# Side-chain changes in a minibinder against an HPt domain-containing protein

The target was an HPt domain-containing protein from Minwuia.

Target sequence: MTEHFDAAAFGALRQTLGDQMVEMLLGKYLVQMEEKIGLLRQGVEARDMAQVRQQAHDLTSSSGSVGLGAMRDKASECEFAVKEGREDAALERARELIALAPETAAAIREAFPGLP

Starting binder sequence: MKNKEGLTEEEREEEDRIVLRAFLHAIKQAIKAIEESDLSEEEKEKAKDYLFGVAENLLDILFN

Backbone model:
């Protein structure tokens, strides 16, 4: 039931770049998201707030740019919680972001079944 | 000399140039659409600034 794609943003991206380029972009996004989520998980386990902030910031930027509104919004909540000094809230947002990632990957592959 | 995808460094560089040209062409067309729109000059400037910011992030995804 989660709306993973920001319909307006993602539609504009497809219209601007075309589906072939968007598919390539999302394929690279998936690899990079998985890497960032792995680092985020390590940061959560270590309570390394600088690492949590860095990965949340990077996920906000990359997700927003490809029109993945749900990932962008959750990552932004995590980043801002760190900036406000709210460690427990930031860690909870980070866990939610980590849980959201596989759902996001599934939505991307459903939209572009040719992706590995 | 090949990477993990079986491409030489020269072949990878050529693929990157092809993708970059296609990307820049798409951005150029988006700029043209903004310039031809009914937006005010202030709104056109803001739209182009936003477009370039997004384009920088997309280039990072494509090539990093």

Nothing here was measured in an experiment; all structures and binding effects were predicted by computation.

## Trial 1: V19A

With V19A, the modelled complex seemed far more loosely bound than the starting one. Val19, in the binder's first helix, had rested against target Met21 and Met24. With alanine, the binder could not be placed reliably, perhaps because a lone methyl group was too short to reach those methionines. Val19 stayed.

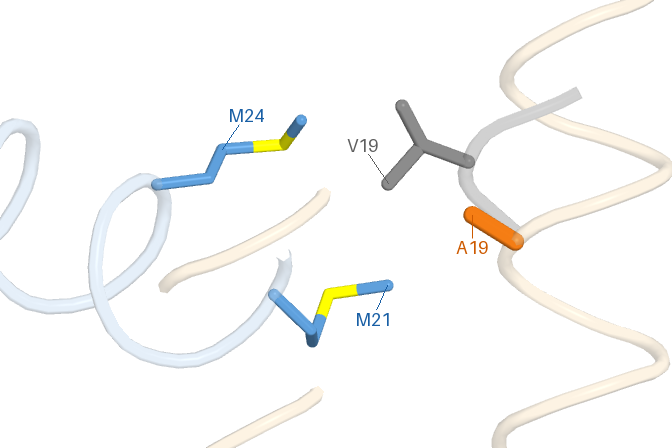
V19A beside target Met21 and Met24, with the old side chain gray, the new one orange and target residues blue. In every panel, a dashed line is a polar contact in that particular model; the description keeps to bonds found in a majority of the models.

## Trial 2: V54Q/N57V

V54Q/N57V was a predicted gain for binding. In the binder's second helix, Val54 had only grazed target Ser65, whereas Gln54 lay against it and hydrogen-bonded to its backbone. Binder Val57 gave up asparagine's hydrogen bonds to target Ser61 and Ser65 for simple packing against Ser65. Hydrogen bonds compete with water, so losing them can cost little, but neither change could be credited alone. Both were carried forward.

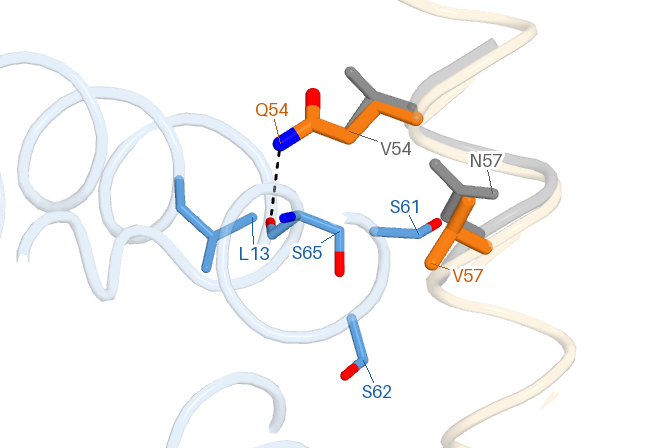
V54Q/N57V with target Leu13, Ser61, Ser62 and Ser65.

## Trial 3: D60S/I61L

The D60S/I61L variant's predicted engagement with the target remained about steady. Position 60, in the second binder helix, only brushed target Gln32 before and after. Binder Ile61 had nestled among target Leu25, Lys28, Tyr29 and Ser62, with a backbone hydrogen bond to Gln32. Leucine retained only Leu25 and Tyr29, suggesting that this hydrophobic contact mattered most. Neither change was kept.

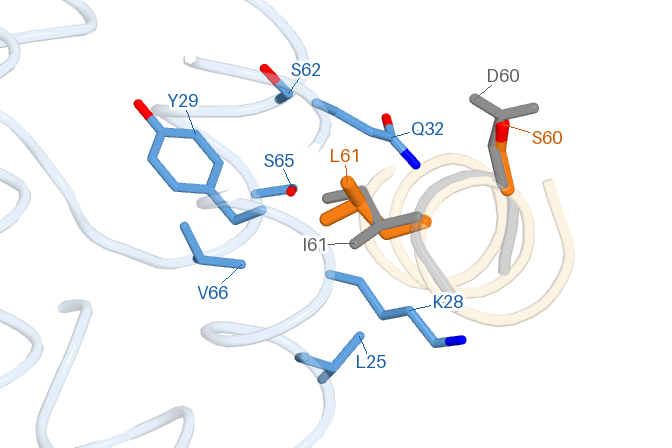
D60S/I61L with target Leu25, Lys28, Tyr29, Gln32 and Ser62.

## Trial 4: L58I

Judged against the best design so far, the L58I variant's computed hold was far looser. Leu58, in the second binder helix, had met target Leu25 and Ser65; the variant had no dependable binding arrangement and was dropped. Isoleucine matches leucine in size but branches nearer the backbone, at the beta carbon, so shape probably mattered here.

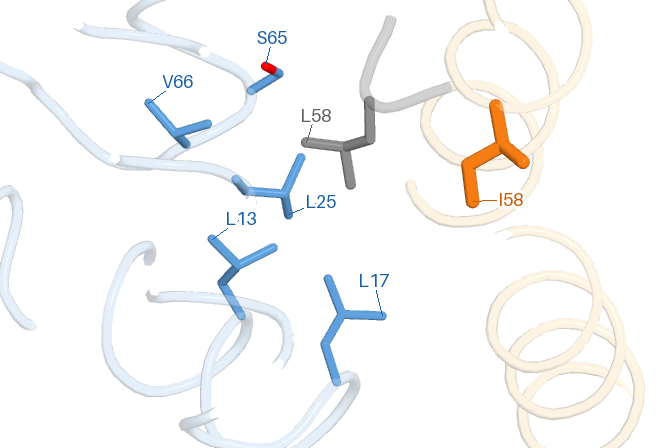
L58I laid onto the earlier design's pose, with target Leu13, Leu17, Leu25, Ser65 and Val66.

## Trial 5: F23P/L62F

The predicted effect of F23P/L62F on binding was strongly unfavorable. Binder Phe23, in the first helix, had covered target Leu17, while binder Leu62, in the second, had met target Met21, Met24 and Leu25. The variant's placement was uncertain, and it was discarded. Proline may have disrupted its helix, or phenylalanine may have fitted poorly.

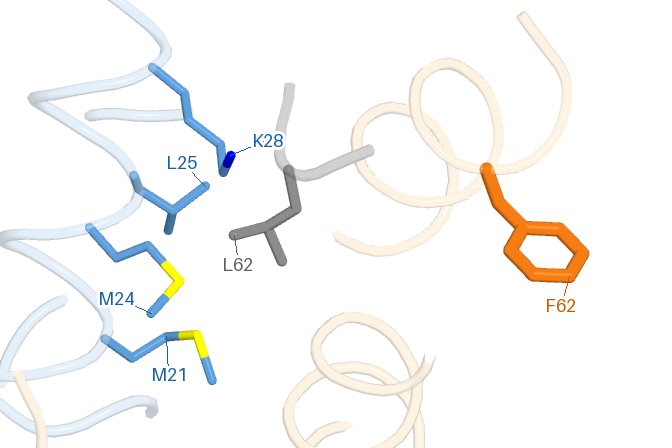
L62F laid onto the earlier design's pose, with target Met21, Met24, Leu25 and Lys28.

## Trial 6: L62I

Predicted binding after L62I was far worse than that of the best design so far. Binder Leu62's fit against target Met21, Met24 and Leu25 gave way to an unresolved interface. As at binder position 58, hydrophobicity alone apparently could not substitute for leucine's shape. Leu62 stayed.

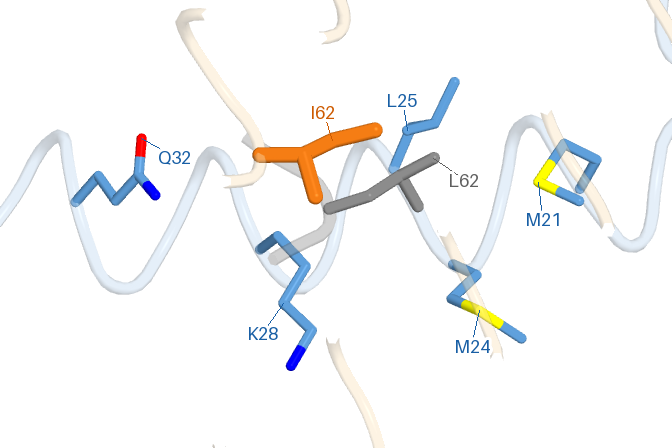
L62I with target Met21, Met24, Leu25, Lys28 and Gln32.

## Trial 7: A26V/V57L

With A26V/V57L, the modelled complex seemed much more loosely bound. Ala26, in the first binder helix, had touched target Leu17, and binder Val57 had touched target Ser65. No trustworthy arrangement emerged, and the pair was dropped. Valine is less suited to helices than alanine, but the longer leucine could equally have been responsible.

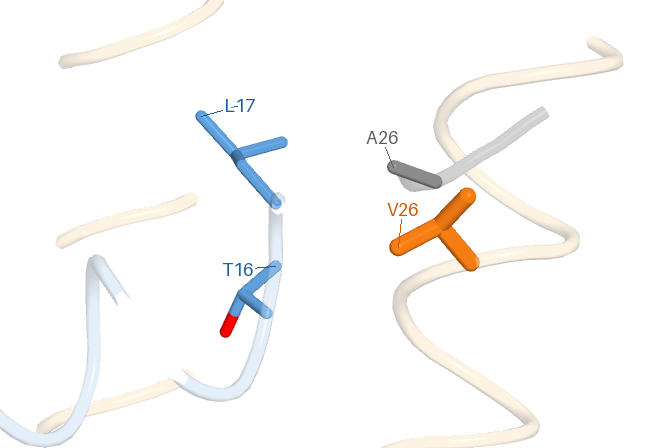
A26V with target Thr16 and Leu17.

## Trial 8: V19I/A30N

V19I/A30N amounted to a loss for predicted binding. Binder Ile19 preserved valine's contacts with target Met21 and Met24. Further along the first helix, Ala30 had scarcely reached target Thr16, whereas Asn30 leaned on it and formed a hydrogen bond. These contacts did not explain the loss, and neither change was kept.

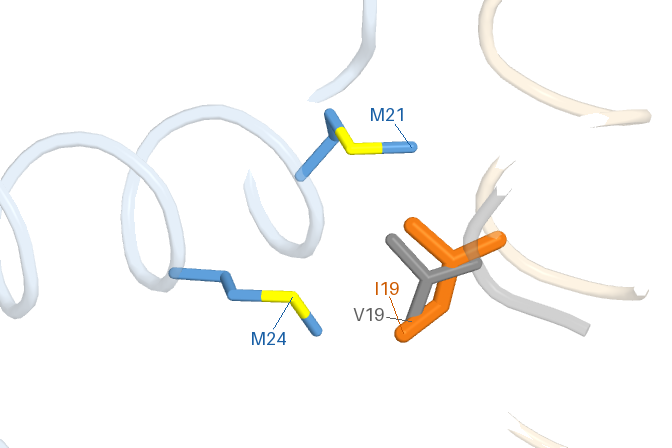
V19I with target Met21 and Met24.

## Trial 9: F23V

The F23V variant's engagement with the target was predicted to fade sharply. Binder Phe23 had lain against target Leu17, but with valine the binder found no well-defined position. The short, branched side chain probably could not replace the ring's broad nonpolar face. Phe23 stayed.

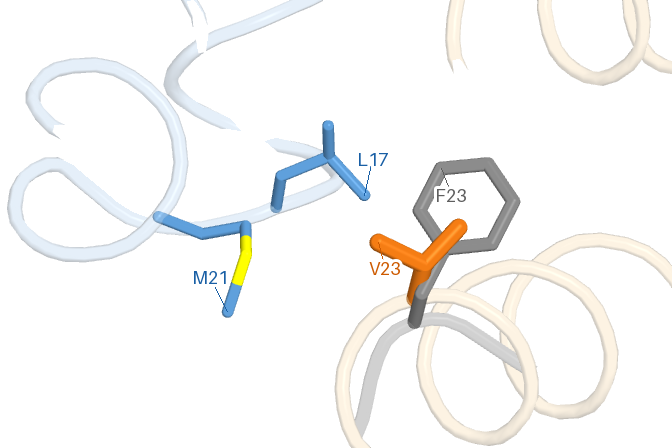
F23V with target Leu17 and Met21.

## Trial 10: A30M

Compared with the best design so far, the A30M variant had a looser predicted hold. Binder Met30 settled against target Thr16, which alanine had hardly reached. Elsewhere, however, binder Ala26 lost contact with target Leu17, and binder Gln54 lost its hydrogen bond to the target Ser65 backbone. The added bulk may have nudged the binder out of register. Ala30 stayed.

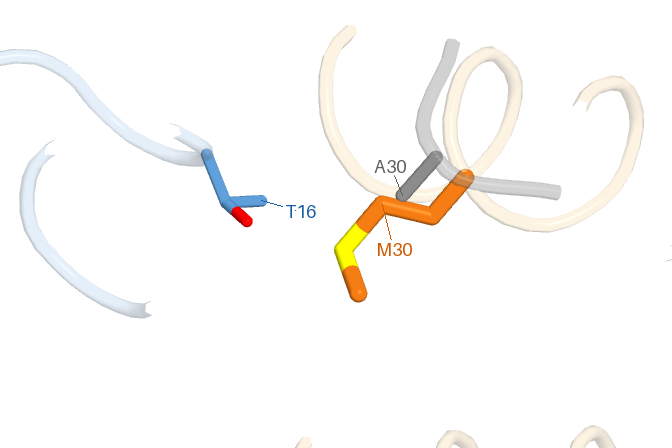
A30M with target Thr16.

## Trial 11: V19A/V57Y

The computed effect of V19A/V57Y on binding was highly unfavorable. Binder Val19 had contacted target Met21 and Met24, and binder Val57 target Ser65; the variant's contacts could not be established. V19A alone had already caused a large loss in the starting design, so this discarded pair said little about tyrosine.

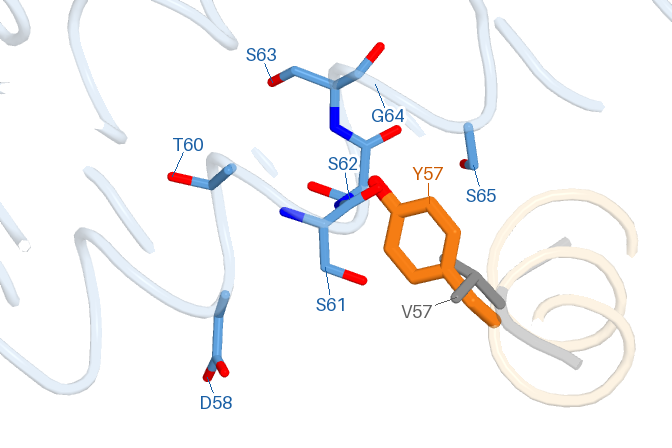
V57Y laid onto the earlier design's pose, with target residues including Ser61, Ser62 and Ser65.

## Trial 12: I61Q

After I61Q, binding was expected to be far worse than for the best design so far. Binder Ile61 had sat among target Leu25, Lys28, Tyr29 and Ser62, and glutamine left the binding geometry in doubt. Since leucine had been tolerated alongside D60S, the likely problem was a polar amide in a largely hydrophobic site. Ile61 stayed.

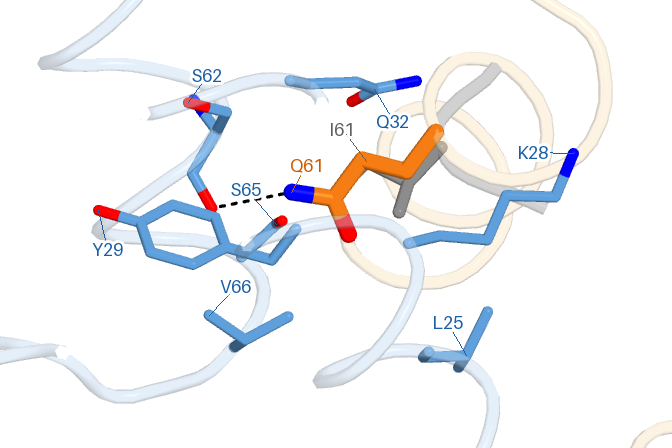
I61Q with target Leu25, Lys28, Tyr29, Gln32 and Ser62.

## Trial 13: Q54I

With Q54I, the predicted complex seemed far less tightly bound. Binder Gln54 had hydrogen-bonded to the backbone of target Ser65, which isoleucine's side chain cannot do, and no reliable placement remained. That bond probably helped, although the starting design had managed with Val54, perhaps because its Asn57 bonded to the serines instead. Gln54 stayed.

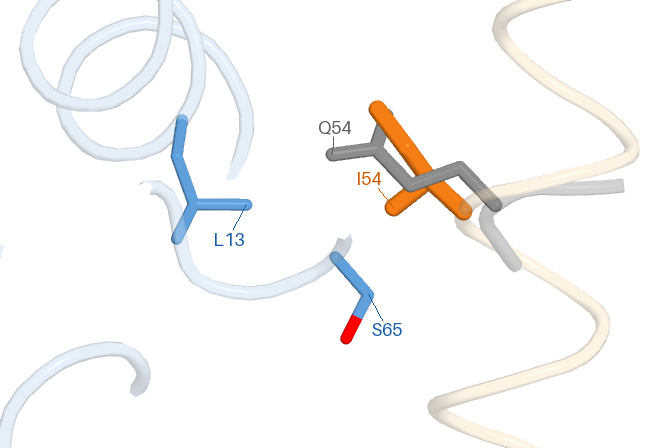
Q54I laid onto the earlier design's pose, with target Leu13 and Ser65.

## Trial 14: V57K

V57K was a large predicted loss for binding. Binder Val57 had fitted against target Ser65, while the lysine variant had no clear docking position. A long, charged side chain may have been hard to accommodate beside the target's serines. Val57 stayed.

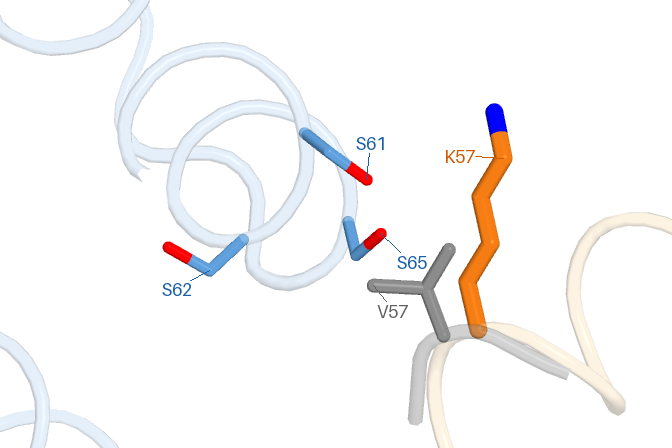
V57K with target Ser61, Ser62 and Ser65.

## Trial 15: V57S/L62Y

The V57S/L62Y variant's modelled engagement faded greatly. Binder Ser57 replaced valine's packing with hydrogen bonds to target Ser61, including its backbone, and Ser65. Binder Tyr62 kept target Met24 but lost Met21 and Leu25, instead meeting Lys28 through packing and a backbone hydrogen bond.

Other contacts shifted too: binder Phe23 gained target Met21 and Leu25, binder Ala26 gained target Thr16, and binder Leu58 lost target Leu25. The new contacts apparently did not repay the lost leucine packing, though neither change was isolated. Both were dropped.

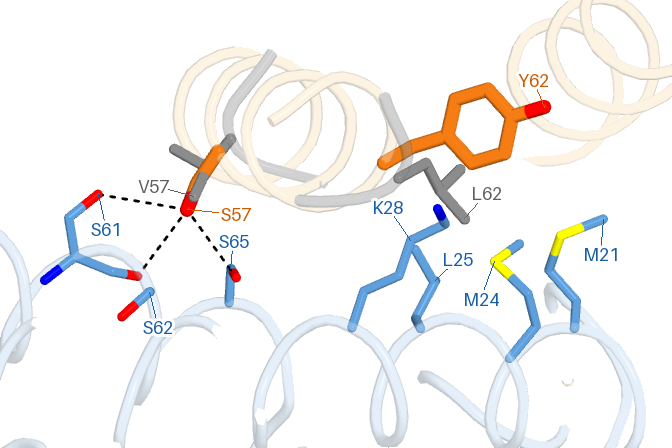
V57S/L62Y with target Met21, Met24, Leu25, Lys28, Ser61 and Ser65.

## Trial 16: F23Y

F23Y had a strongly unfavorable effect on predicted binding. Binder Phe23 had rested on target Leu17, and adding just a hydroxyl left the interface undetermined. That group may have been crowded, or buried without a hydrogen-bond partner. Together with F23V, this suggested a need for a large, fully nonpolar side chain. Phe23 stayed.

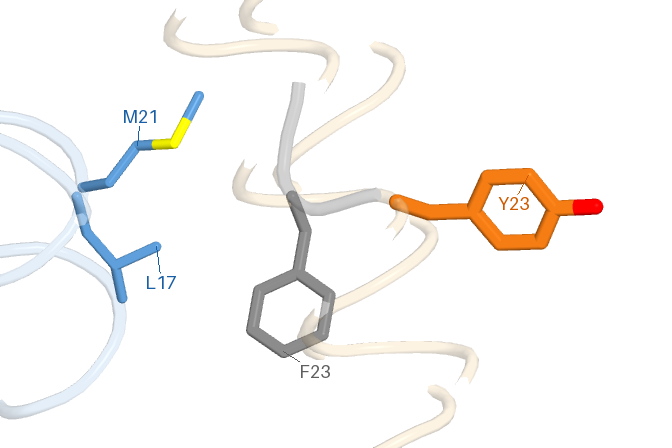
F23Y with target Leu17 and Met21.

## Trial 17: A26K

Judged against the best design so far, the A26K variant's predicted hold was firmer. Binder Lys26 kept alanine's contact with target Leu17 and added a hydrogen bond to its backbone. Lysine's flexible hydrocarbon stem can lie along a nonpolar surface while its amino group reaches a carbonyl, which plausibly explained the gain. A26K was carried forward.

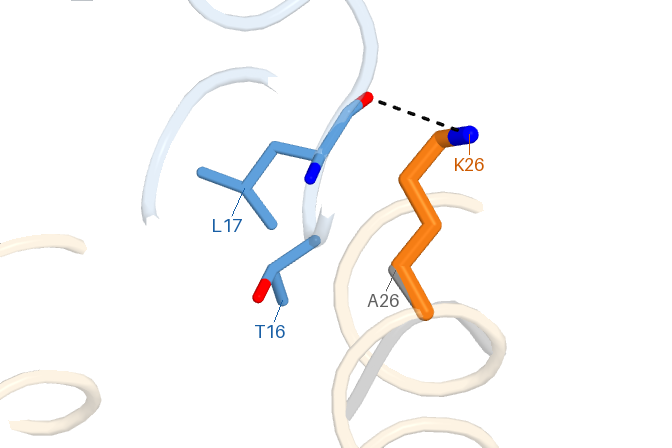
A26K with target Thr16 and Leu17.

## Trial 18: A22I/K26I

Computed binding after A22I/K26I was far worse than that of the best design so far. Ala22, in the first binder helix, had only skimmed target Met21, while binder Lys26 had bonded to the target Leu17 backbone. The variant could not be positioned with any certainty and was dropped. Crowding at position 22, or the lost bond and added branching at 26, could have been responsible.

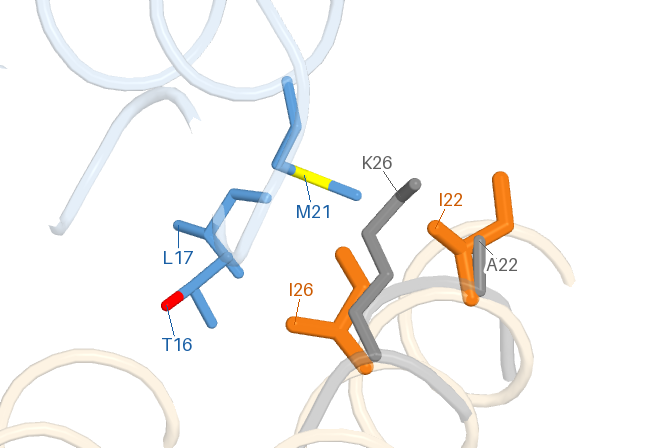
A22I/K26I laid onto the earlier design's pose, with target Thr16, Leu17 and Met21.

## The final design: A26K/V54Q/N57V

The best design overall came from trial 17 and carried A26K/V54Q/N57V. Its predicted binding was far better than the starting design's, and its interface was modelled with confidence.

Final binder sequence: MKNKEGLTEEEREEEDRIVLRAFLHKIKQAIKAIEESDLSEEEKEKAKDYLFGQAEVLLDILFN

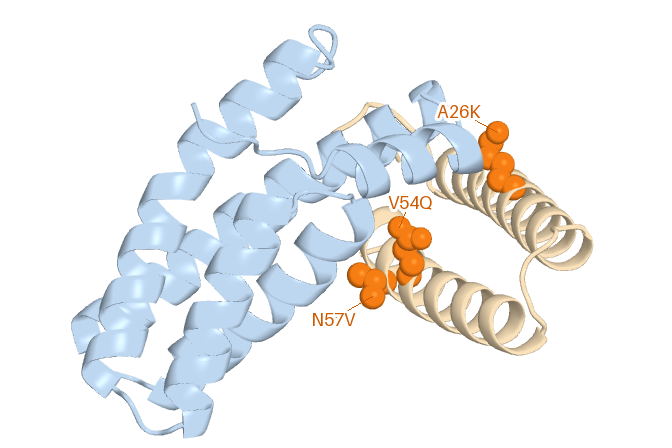
The whole final complex, with the target pale blue, the binder pale orange and side chains that differ from the start as orange spheres.

## What this target wants from a binder

The predictions favored a closely fitted hydrophobic core. On the first binder helix, Val19 met target Met21 and Met24, and Phe23 covered target Leu17. On the second, Leu58, Ile61 and Leu62 gathered around target Leu25. Position 61 accepted leucine alongside D60S, whereas positions 58 and 62 favored leucine even over its isomer.

Around that core, the predictions favored long side chains that hydrogen-bonded to the target backbone: binder Lys26 to target Leu17, and binder Gln54 to target Ser65, with compact Val57 nearby.

They argued against shrinking binder position 19, replacing Phe23, introducing beta branching at 58 or 62, and placing glutamine at 61, isoleucine at 54, lysine at 57 or methionine at 30. Bulk at 22 and branching at 26 were suspect only from paired changes. Added contacts did not improve predicted binding when they came with the loss of established core packing.